Target: Peptidase M23 domain-containing protein from Phenylobacterium sp.

Target sequence (possibly one domain of the protein): MSSFGPKGTGQRNDGVNIRARSGETVRASAAGDVVYAGDQVPGFGNLVLIKHADGWVTAYGHLARIDVKMQDKITQGQQIGQAGATGEVGEPQLHFEVRFAPTPQDRARPIDPMLVLPQ

Starting binder, a nanobody numbered sequentially along the chain: QVQLVESGGGLVQSGDSLRLSCTASGRALSSLDVGWYRQAPGKRRELVADIELGGNTIYADSVKGRFTISRDNTKDTVYLQMNSLKPEDTAVYYCNAFDFSSDADYWGKGTQVTVSS

Folding the sequences together gives this model.
Amino acid sequence: MSSFGPKGTGQRNDGVNIRARSGETVRASAAGDVVYAGDQVPGFGNLVLIKHADGWVTAYGHLARIDVKMQDKITQGQQIGQAGATGEVGEPQLHFEVRFAPTPQDRARPIDPMLVLPQ
Amino acid sequence: QVQLVESGGGLVQSGDSLRLSCTASGRALSSLDVGWYRQAPGKRRELVADIELGGNTIYADSVKGRFTISRDNTKDTVYLQMNSLKPEDTAVYYCNAFDFSSDADYWGKGTQVTVSS
Repeated sequence: MSSFGPKGTGQRNDGVNIRARSGETVRASAAGDVVYAGDQVPGFGNLVLIKHADGWVTAYGHLARIDVKMQDKITQGQQIGQAGATGEVGEPQLHFEVRFAPTPQDRARPIDPMLVLPQ
Repeated sequence: QVQLVESGGGLVQSGDSLRLSCTASGRALSSLDVGWYRQAPGKRRELVADIELGGNTIYADSVKGRFTISRDNTKDTVYLQMNSLKPEDTAVYYCNAFDFSSDADYWGKGTQVTVSS
């Protein structure tokens, strides 16, 4: 659907958008702790953030349903929700981000997921 | 755009308490990471306390046990309760908001805190 980086409209895609069927299972990419589960971030719809080891954070947006809560401990591959079209999108899809914070005091900043995901 | 207005700074004596406030406009506070940084003369700006989007808090080691960050989303306001103030806490205190959706930081103009011995 769309890739990481500038959109040419002054907006940026801080992750990747992956076409999905509505209700398709979404699973955690690695073990971690849920640090956000809600819908308050504009444009993301239902959103889960998972904090992993060594300053890594993953984001899972546009979910139809969130299946986890704040402070839940997550194993790799655990179901965390279902794909949907919540937020500012017209078709079912998953918005996926990988972010990195070099120290606990740093903000986690987006990294192109294609650079860090297994192929 | 997010605008941040700090208040509550001033001159106090060592051992006193002070409460800083930061009011946000332009976005709901519940959609932002918000925190306090400080900068003393001749020093780099440093994190004091942060309250993340989901409610988790982070404190600098130098203020743990003395300072408490909190927020009131109904008033779009973040507070820093500063107890047991020391002369070393003298600095300009800045409110910061981080917008996850745009990967942008916003800063207030700062409020002076001066702790005399």

Nothing here is measured: the structures are computed, and every reported effect rests on how a structure prediction model scores the interface.

### Candidate 1: N56W/F98E

This candidate changes N56 in CDR2 to tryptophan and F98 in CDR3 to glutamate. It is inferior to the template, which at this point is the starting design. In the template, binder N56 only grazes target V35, M70 and Q71, while F98 lies against target R107 and R109. W56 settles on V35, and E98 forms salt bridges with both arginines. Other charge pairs vanish, however: D33 with R107, D103 with R109, and E52 with K51, as E52 turns to R107 instead. A likely reading is that the new acid mostly competes with acids the binder already has for the same arginines. The pair doesn't show which change costs more. The starting design stays as the template.

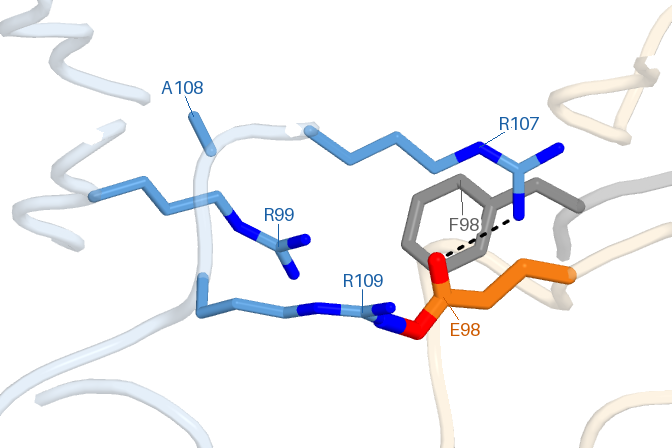
F98E at the target residues R99, R107, A108 and R109, with the old side chain in gray, the new one in orange and the target in blue. Throughout, dashed lines are the polar contacts of just the one model drawn; some don't hold up in repeat predictions, and the text doesn't count them.

### Candidate 2: D103G

Here a single CDR3 residue, D103, becomes glycine. The change is predicted to impair binding. D103 is a busy residue in the template, with salt bridges to target R12, R99 and R109 and contact with P110. G103 keeps only a marginal touch on R109. Since this change stands alone, the loss belongs to it, and the probable reason is simple: glycine has neither the charge nor the side chain to replace what aspartate does among these arginines. The template is unchanged.

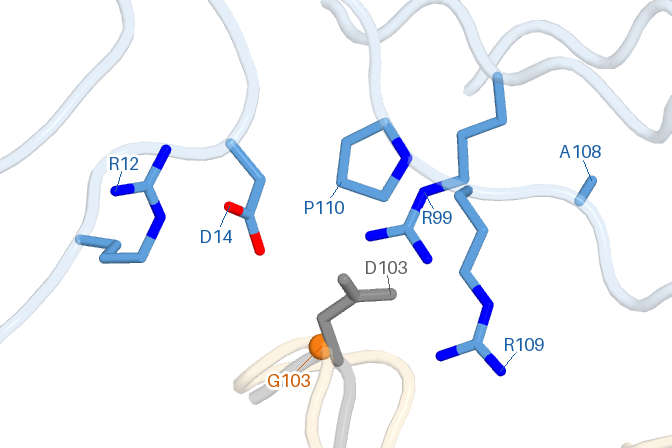
D103G with the target residues R12, D14, R99, A108, R109 and P110.

### Candidate 3: D33P/F98Y

D33 in CDR1 becomes proline and F98 in CDR3 becomes tyrosine. By the score, this candidate and the template are about level. P33 can't keep the salt bridge that D33 makes with target R107. Y98 stays against R107 and R109, as phenylalanine does, and adds a hydrogen bond to R99. Around them, D105 picks up a salt bridge with R107, while S30 loses its hydrogen bond to Q40 and E52 its salt bridge with K51. Tyrosine keeps the aromatic ring and adds a hydroxyl, so it plausibly preserves the role of F98, but the near tie could also hide two opposing effects. The starting design is kept.

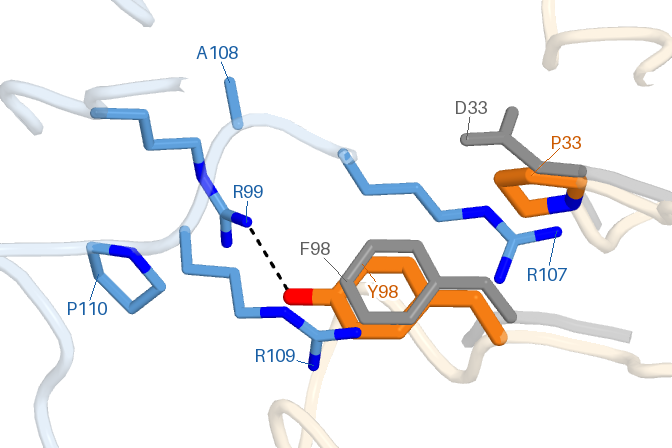
F98Y and D33P with the target residues R99, R107, A108, R109 and P110.

### Candidate 4: D50H/L53G

Both changes fall in CDR2: D50 to histidine and L53 to glycine. The candidate is far inferior to the template. In the template, D50 forms a salt bridge with target R107, and L53 rests on Y36 and V41. The model can't place the changed binder with any confidence, so there are no new contacts to read. The chemistry suggests a double loss, since histidine lacks the negative charge that pairs with R107 and glycine has no side chain to cover Y36 and V41. How the damage divides between them is unknown. The template stays put.

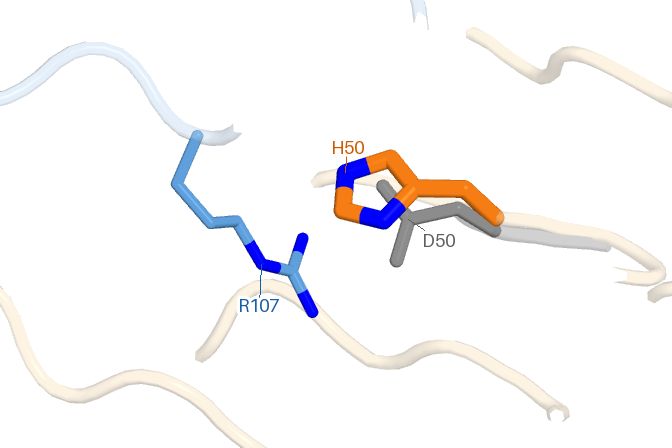
D50H, laid onto the pose of the earlier design, with the target residue R107.

### Candidate 5: E52D/L53V

Two CDR2 side chains are trimmed while keeping their character: E52 to aspartate and L53 to valine. Binding is predicted to be impaired severely. E52 pairs with target K51 in the template, but D52 has no lasting contact with the target. V53 still meets Y36 but no longer V41. The salt bridge between D33 and R107 also goes, and new contacts from S31 to P42 and from N56 to the backbone of V35 don't make up for it. Both new side chains are smaller than the old ones, so lost reach is the likeliest explanation, though the two changes can't be separated. The starting design remains the template.

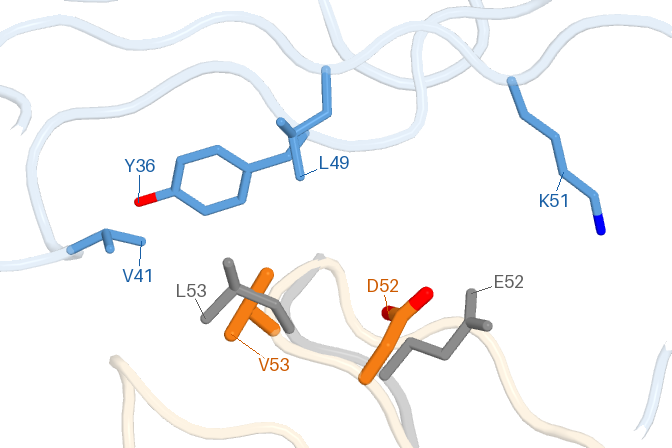
L53V and E52D with the target residues Y36, V41, K51 and L49.

### Candidate 6: G54V

G54, in CDR2, becomes valine, with nothing else altered. The score puts this candidate far below the template. G54 makes only slight contact with target V35, Y36 and M70, so on contacts alone it looks unimportant. Yet with valine there, the model no longer finds a pose it trusts. The probable issue is bulk: glycine has no side chain, and this spot close to the target may not have room for one. The template carries on unchanged.

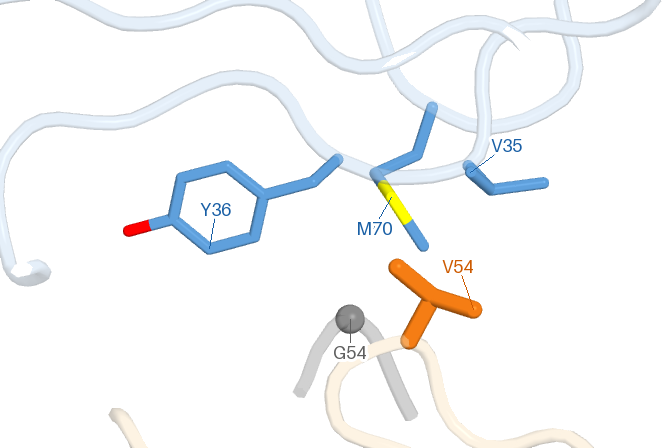
G54V with the target residues V35, Y36 and M70.

### Candidate 7: S30V/D103N

S30 in CDR1 becomes valine, and D103 in CDR3 becomes asparagine. This candidate is superior to the template and replaces it. V30 lies against target Q40, where S30 had a hydrogen bond. N103 gives up the salt bridges to R12, R99 and R109, but it hydrogen-bonds to D14 and R99, keeps its contact with P110, and its backbone hydrogen-bonds to R109. Unlike the glycine tried earlier, asparagine still offers a polar side chain, which may be what this position needs more than a full charge. S30V could also account for some of the gain. Both changes are now part of the template.

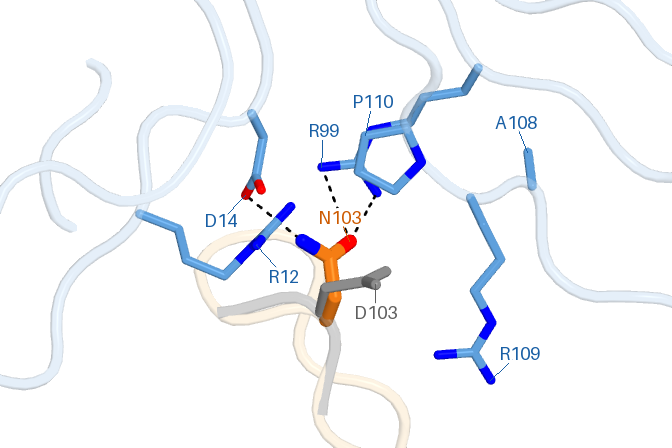
D103N with the target residues R12, D14, R99, A108, R109 and P110.

### Candidate 8: F100D

F100, in CDR3, becomes aspartate. The change is far inferior by the score. In the template, F100 sits on target F44, L49 and R99, and its backbone hydrogen-bonds to R99. With D100 the model has no dependable pose to offer. A small charged side chain is a poor match for greasy neighbors such as F44 and L49, and the nearby R99 evidently doesn't compensate. The template still has F100.

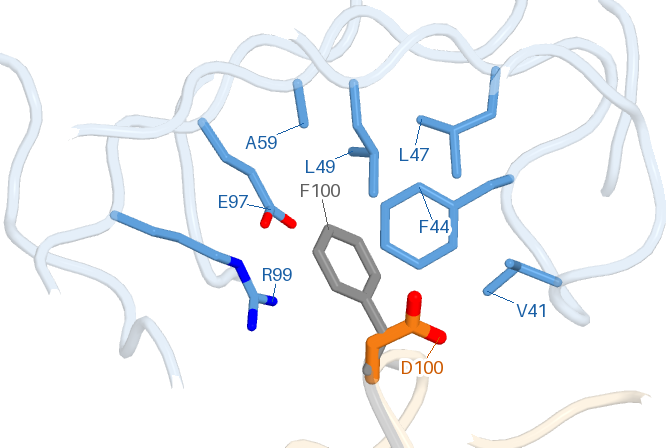
F100D, laid onto the pose of the earlier design, with the target residues V41, F44, L47, L49, A59, E97 and R99.

### Candidate 9: F100M

The same CDR3 position now goes from phenylalanine to methionine. This is predicted to improve binding, and the change is carried forward. M100 keeps F44, L49, R99 and the backbone hydrogen bond, and also reaches target V41 and L47. The interface gives up the D33 salt bridge with R107 and the contact of S101 with F44, yet the score still rises. Methionine is hydrophobic, slender and flexible, which probably lets it touch more of this greasy patch than a rigid ring can. As a lone change, it earns the credit.

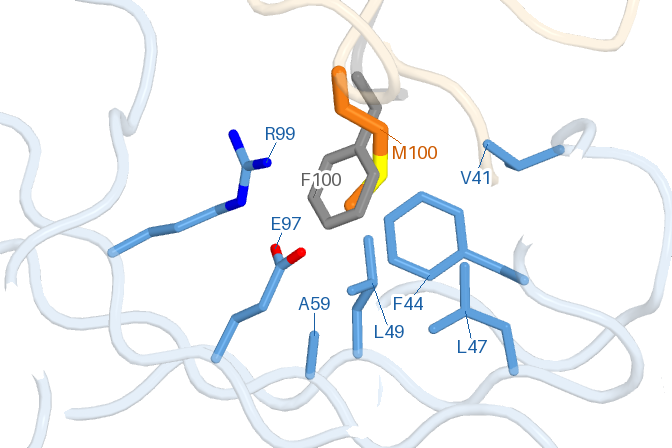
F100M with the target residues V41, F44, L47, L49, A59, E97 and R99.

### Candidate 10: L29V/I58L

L29 in CDR1 becomes valine, and I58 in CDR2 becomes leucine. The candidate is superior to the template and takes its place. Position 29 has no lasting target contact before or after. I58 only brushes target P104, whereas L58 lies against Q105, and S101 recovers its contact with F44. Leucine and isoleucine are equally greasy but branch differently, so shape may explain the new contact. The contacts point to I58L, but they don't prove that L29V is idle. The template now has V29 and L58 as well as V30, M100 and N103.

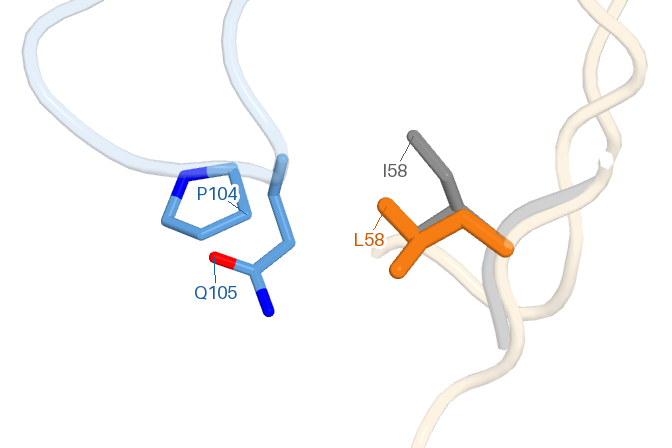
I58L with the target residues P104 and Q105.

### Candidate 11: N56T/M100L

N56 in CDR2 becomes threonine, and M100 in CDR3 becomes leucine. The result is inferior to the template. N56 by now has a hydrogen bond to target Q71, which T56 replaces with a faint touch on V35. L100 keeps F44, L49, R99 and the backbone hydrogen bond but loses V41 and L47. Leucine is shorter than methionine, which fits the lost reach, although the change at 56 may contribute too. The template keeps N56 and M100.

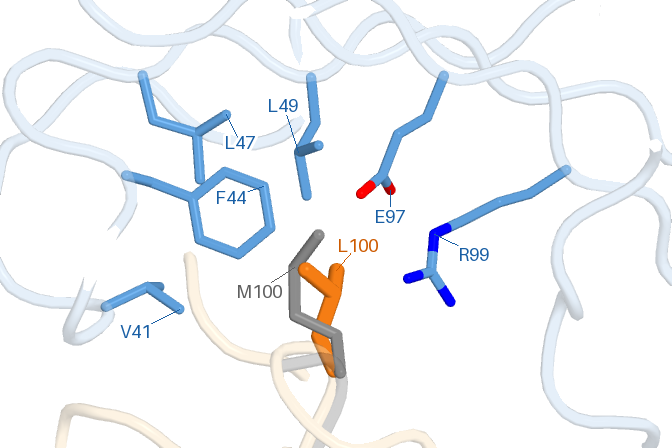
M100L with the target residues V41, F44, L47, L49, E97 and R99.

### Candidate 12: D33E/F98T

D33 in CDR1 becomes glutamate, and F98 in CDR3 becomes threonine. Predicted binding suffers badly. The longer E33 does form a salt bridge with target R107, which D33 no longer makes in this template. T98 hydrogen-bonds to R107 but loses R109, while M100 comes away from V41 and S101 from the side chain of F44. Threonine is small and has no ring, so it probably can't cover the two arginines as phenylalanine does. The pairing leaves the effect of D33E open. Neither change is kept.

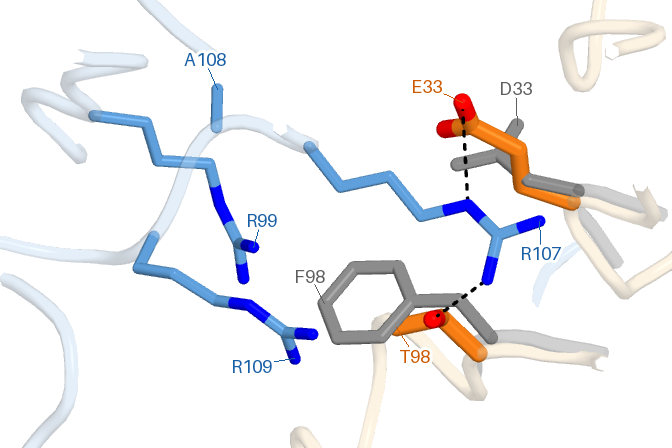
F98T and D33E with the target residues R99, R107, A108 and R109.

### Candidate 13: G35T/N56Y

G35 in CDR1 becomes threonine, and N56 in CDR2 becomes tyrosine. The score rates the candidate below the template. T35 gains a hydrogen bond to target R107, and D105 gains a salt bridge with the same residue. On the other side of the ledger, Y56 loses the hydrogen bond to Q71 and finds no stable partner, E52 lets go of K51, and M100 loses L47. Tyrosine is much larger than asparagine and may not fit where asparagine does, but G35T could be just as responsible. The template is as before.

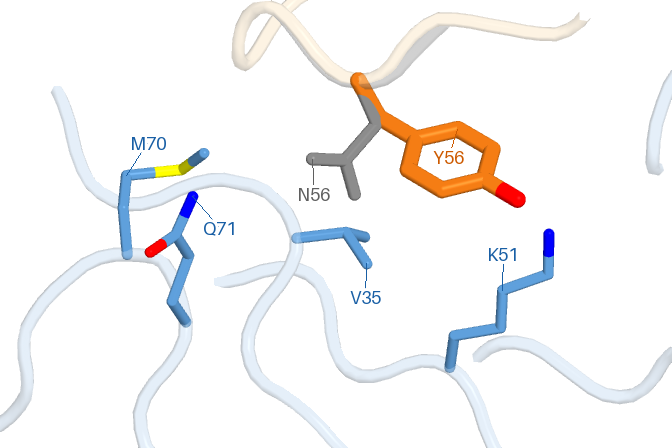
N56Y with the target residues V35, K51, M70 and Q71.

### Candidate 14: S31Y/F98P

S31 in CDR1 becomes tyrosine, and F98 in CDR3 becomes proline. This one is far inferior by the score. S31 has light contact with target Q40, V41 and P42, and F98 covers R107 and R109. The model gives no trustworthy placement for the changed binder, so the new contacts are unknown. Proline lacks the aromatic ring of F98, a plausible source of trouble, but the much bulkier Y31 could be another. The template is retained.

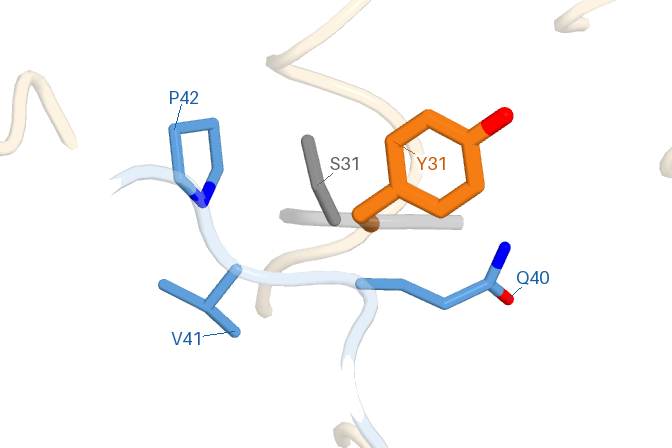
S31Y, laid onto the pose of the earlier design, with the target residues Q40, V41 and P42.

### Candidate 15: R27I/F98Y

R27 in CDR1 becomes isoleucine, and F98 in CDR3 becomes tyrosine. The score barely separates this candidate from the template. I27 loses the contact R27 has with target P42. Y98 again stays on R107 and R109 and adds a hydrogen bond to R99. Meanwhile N103 loses its hydrogen bonds to D14, R99 and R109, which would lead one to expect a drop. The contacts don't explain why there is none. The template is not replaced.

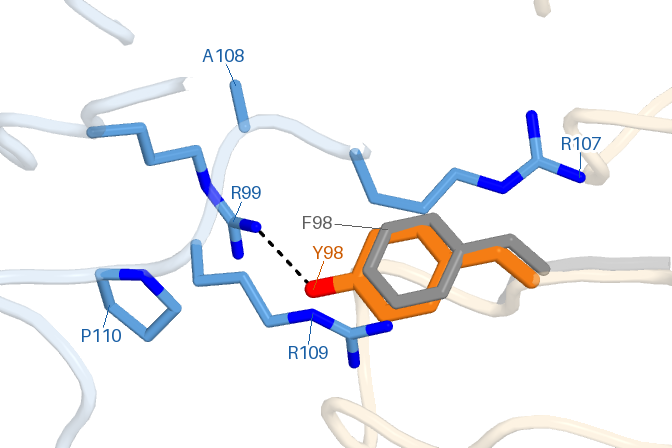
F98Y with the target residues R99, R107, A108, R109 and P110.

### Candidate 16: D33P/M100F

D33 in CDR1 becomes proline, and M100 in CDR3 returns to the phenylalanine of the starting design. The pair is predicted to impair binding. Position 33 hardly meets target R107 either way. F100 holds V41, F44, L49, R99 and the backbone hydrogen bond but loses L47. E52 switches from K51 to R107, and F98 loses R109. The drop agrees with the earlier gain from F100M, and the stiffer ring may again be the reason, though D33P can't be ruled out. M100 stays in the template.

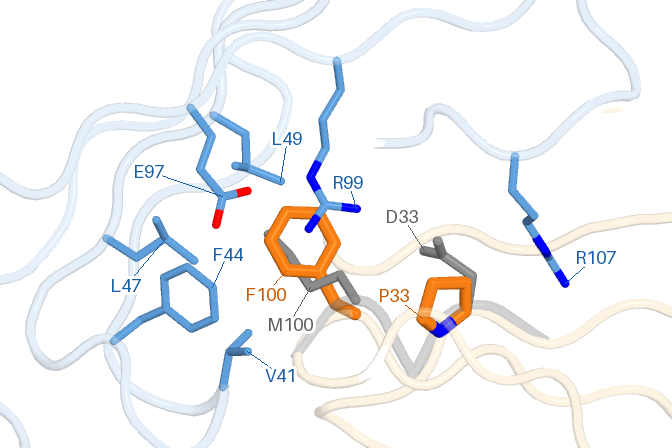
M100F and D33P with the target residues V41, F44, L47, L49, E97, R99 and R107.

### Candidate 17: G54V/N56Y

Both changes are in CDR2: G54 to valine and N56 to tyrosine. The candidate falls far short of the template. This time V54 is placed, resting on target V35 and M70, and L58 gains P104. But Y56 loses the hydrogen bond to Q71, and L53 loses V41. G54V was just as harmful alone in an earlier template, so added bulk at 54 is a likely cause here, with N56Y perhaps adding to it. The template keeps both original residues.

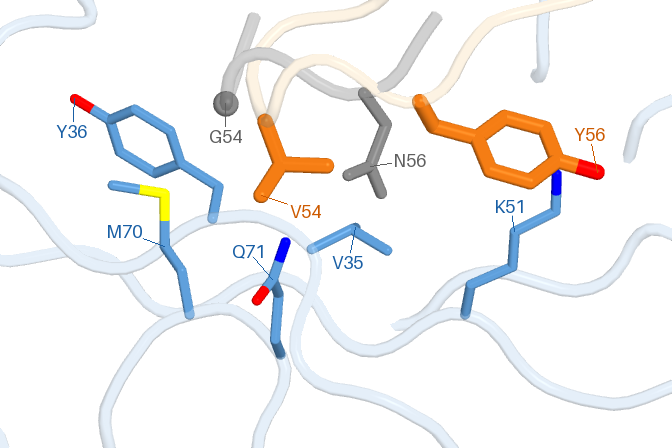
G54V and N56Y with the target residues V35, Y36, K51, M70 and Q71.

### Candidate 18: G54H/F98Y

G54 in CDR2 becomes histidine, and F98 in CDR3 becomes tyrosine. By the score, the result is far inferior. On paper H54 does well, with a hydrogen bond to the backbone of target V35 and contact with V35 and M70. Y98 gains its usual hydrogen bond to R99. The losses are E52 with K51, and N103 with D14 and R99. F98Y came out about level in two other pairs, so suspicion falls on H54, another bulky side chain in place of glycine. The template survives intact.

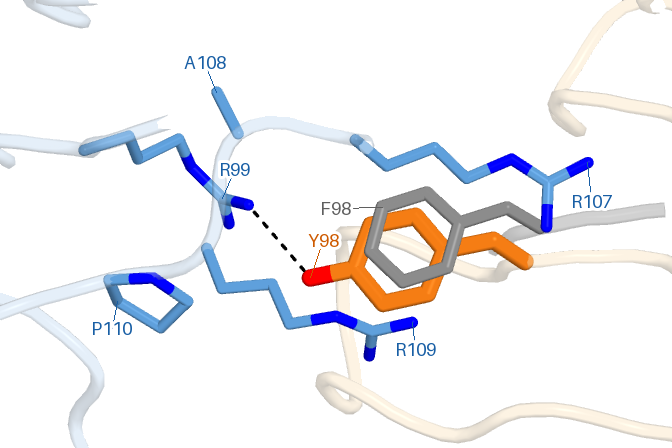
F98Y with the target residues R99, R107, A108, R109 and P110.

### The best design and what this target wants

The overall best is the template from candidate 10, which carries L29V, S30V, I58L, F100M and D103N. It is predicted to bind far better than the starting design, and its modelled interface is confident.

Final sequence: QVQLVESGGGLVQSGDSLRLSCTASGRAVVSLDVGWYRQAPGKRRELVADIELGGNTLYADSVKGRFTISRDNTKDTVYLQMNSLKPEDTAVYYCNAFDMSSNADYWGKGTQVTVSS

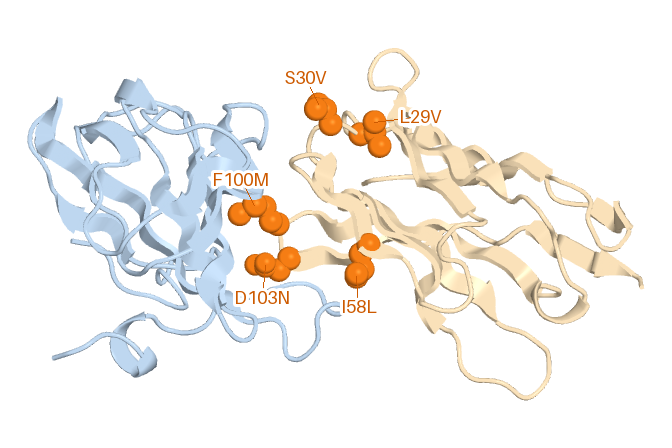
The whole final complex, with the target in pale blue, the binder in pale orange and the side chains that differ from the start as orange spheres.

The predictions favor a binder that treats this site as two surfaces. The first is greasy: target V41, F44, L47 and L49. Binder position 100 serves it best with a slim, flexible hydrophobic side chain. Methionine beats phenylalanine outright, leucine came out lower in a pair, and aspartate alone is very damaging.

The second surface is rich in arginine: target R99, R107 and R109. Position 98 wants an aromatic ring there. Phenylalanine and tyrosine look interchangeable, while glutamate, threonine and proline all appeared in losing pairs. Position 103 wants a polar side chain. Glycine is worse on its own, and asparagine came with a gain, shared with S30V. More acid is not automatically better, since a new one can disturb the existing charge pairs.

In CDR2, the safest course is to keep D50, E52 and L53, which face target R107, K51, and Y36 with V41. Changes there came only in pairs, and those pairs did very badly. G54 should stay glycine: valine is very harmful alone, and the pairs with valine or histidine fared no better. N56 is best left as it is, because tryptophan, threonine and tyrosine all came in losing pairs, though none was tried alone. Leucine at 58 is a reasonable choice near Q105, with its credit shared with L29V.

CDR1 looks more forgiving at some positions. R27I and D33P each appeared in a pair that broke even, and the best design does without the D33 salt bridge. The broader lesson is that new contacts don't guarantee a better score: H54 and E98 both gained them and still came in losing pairs.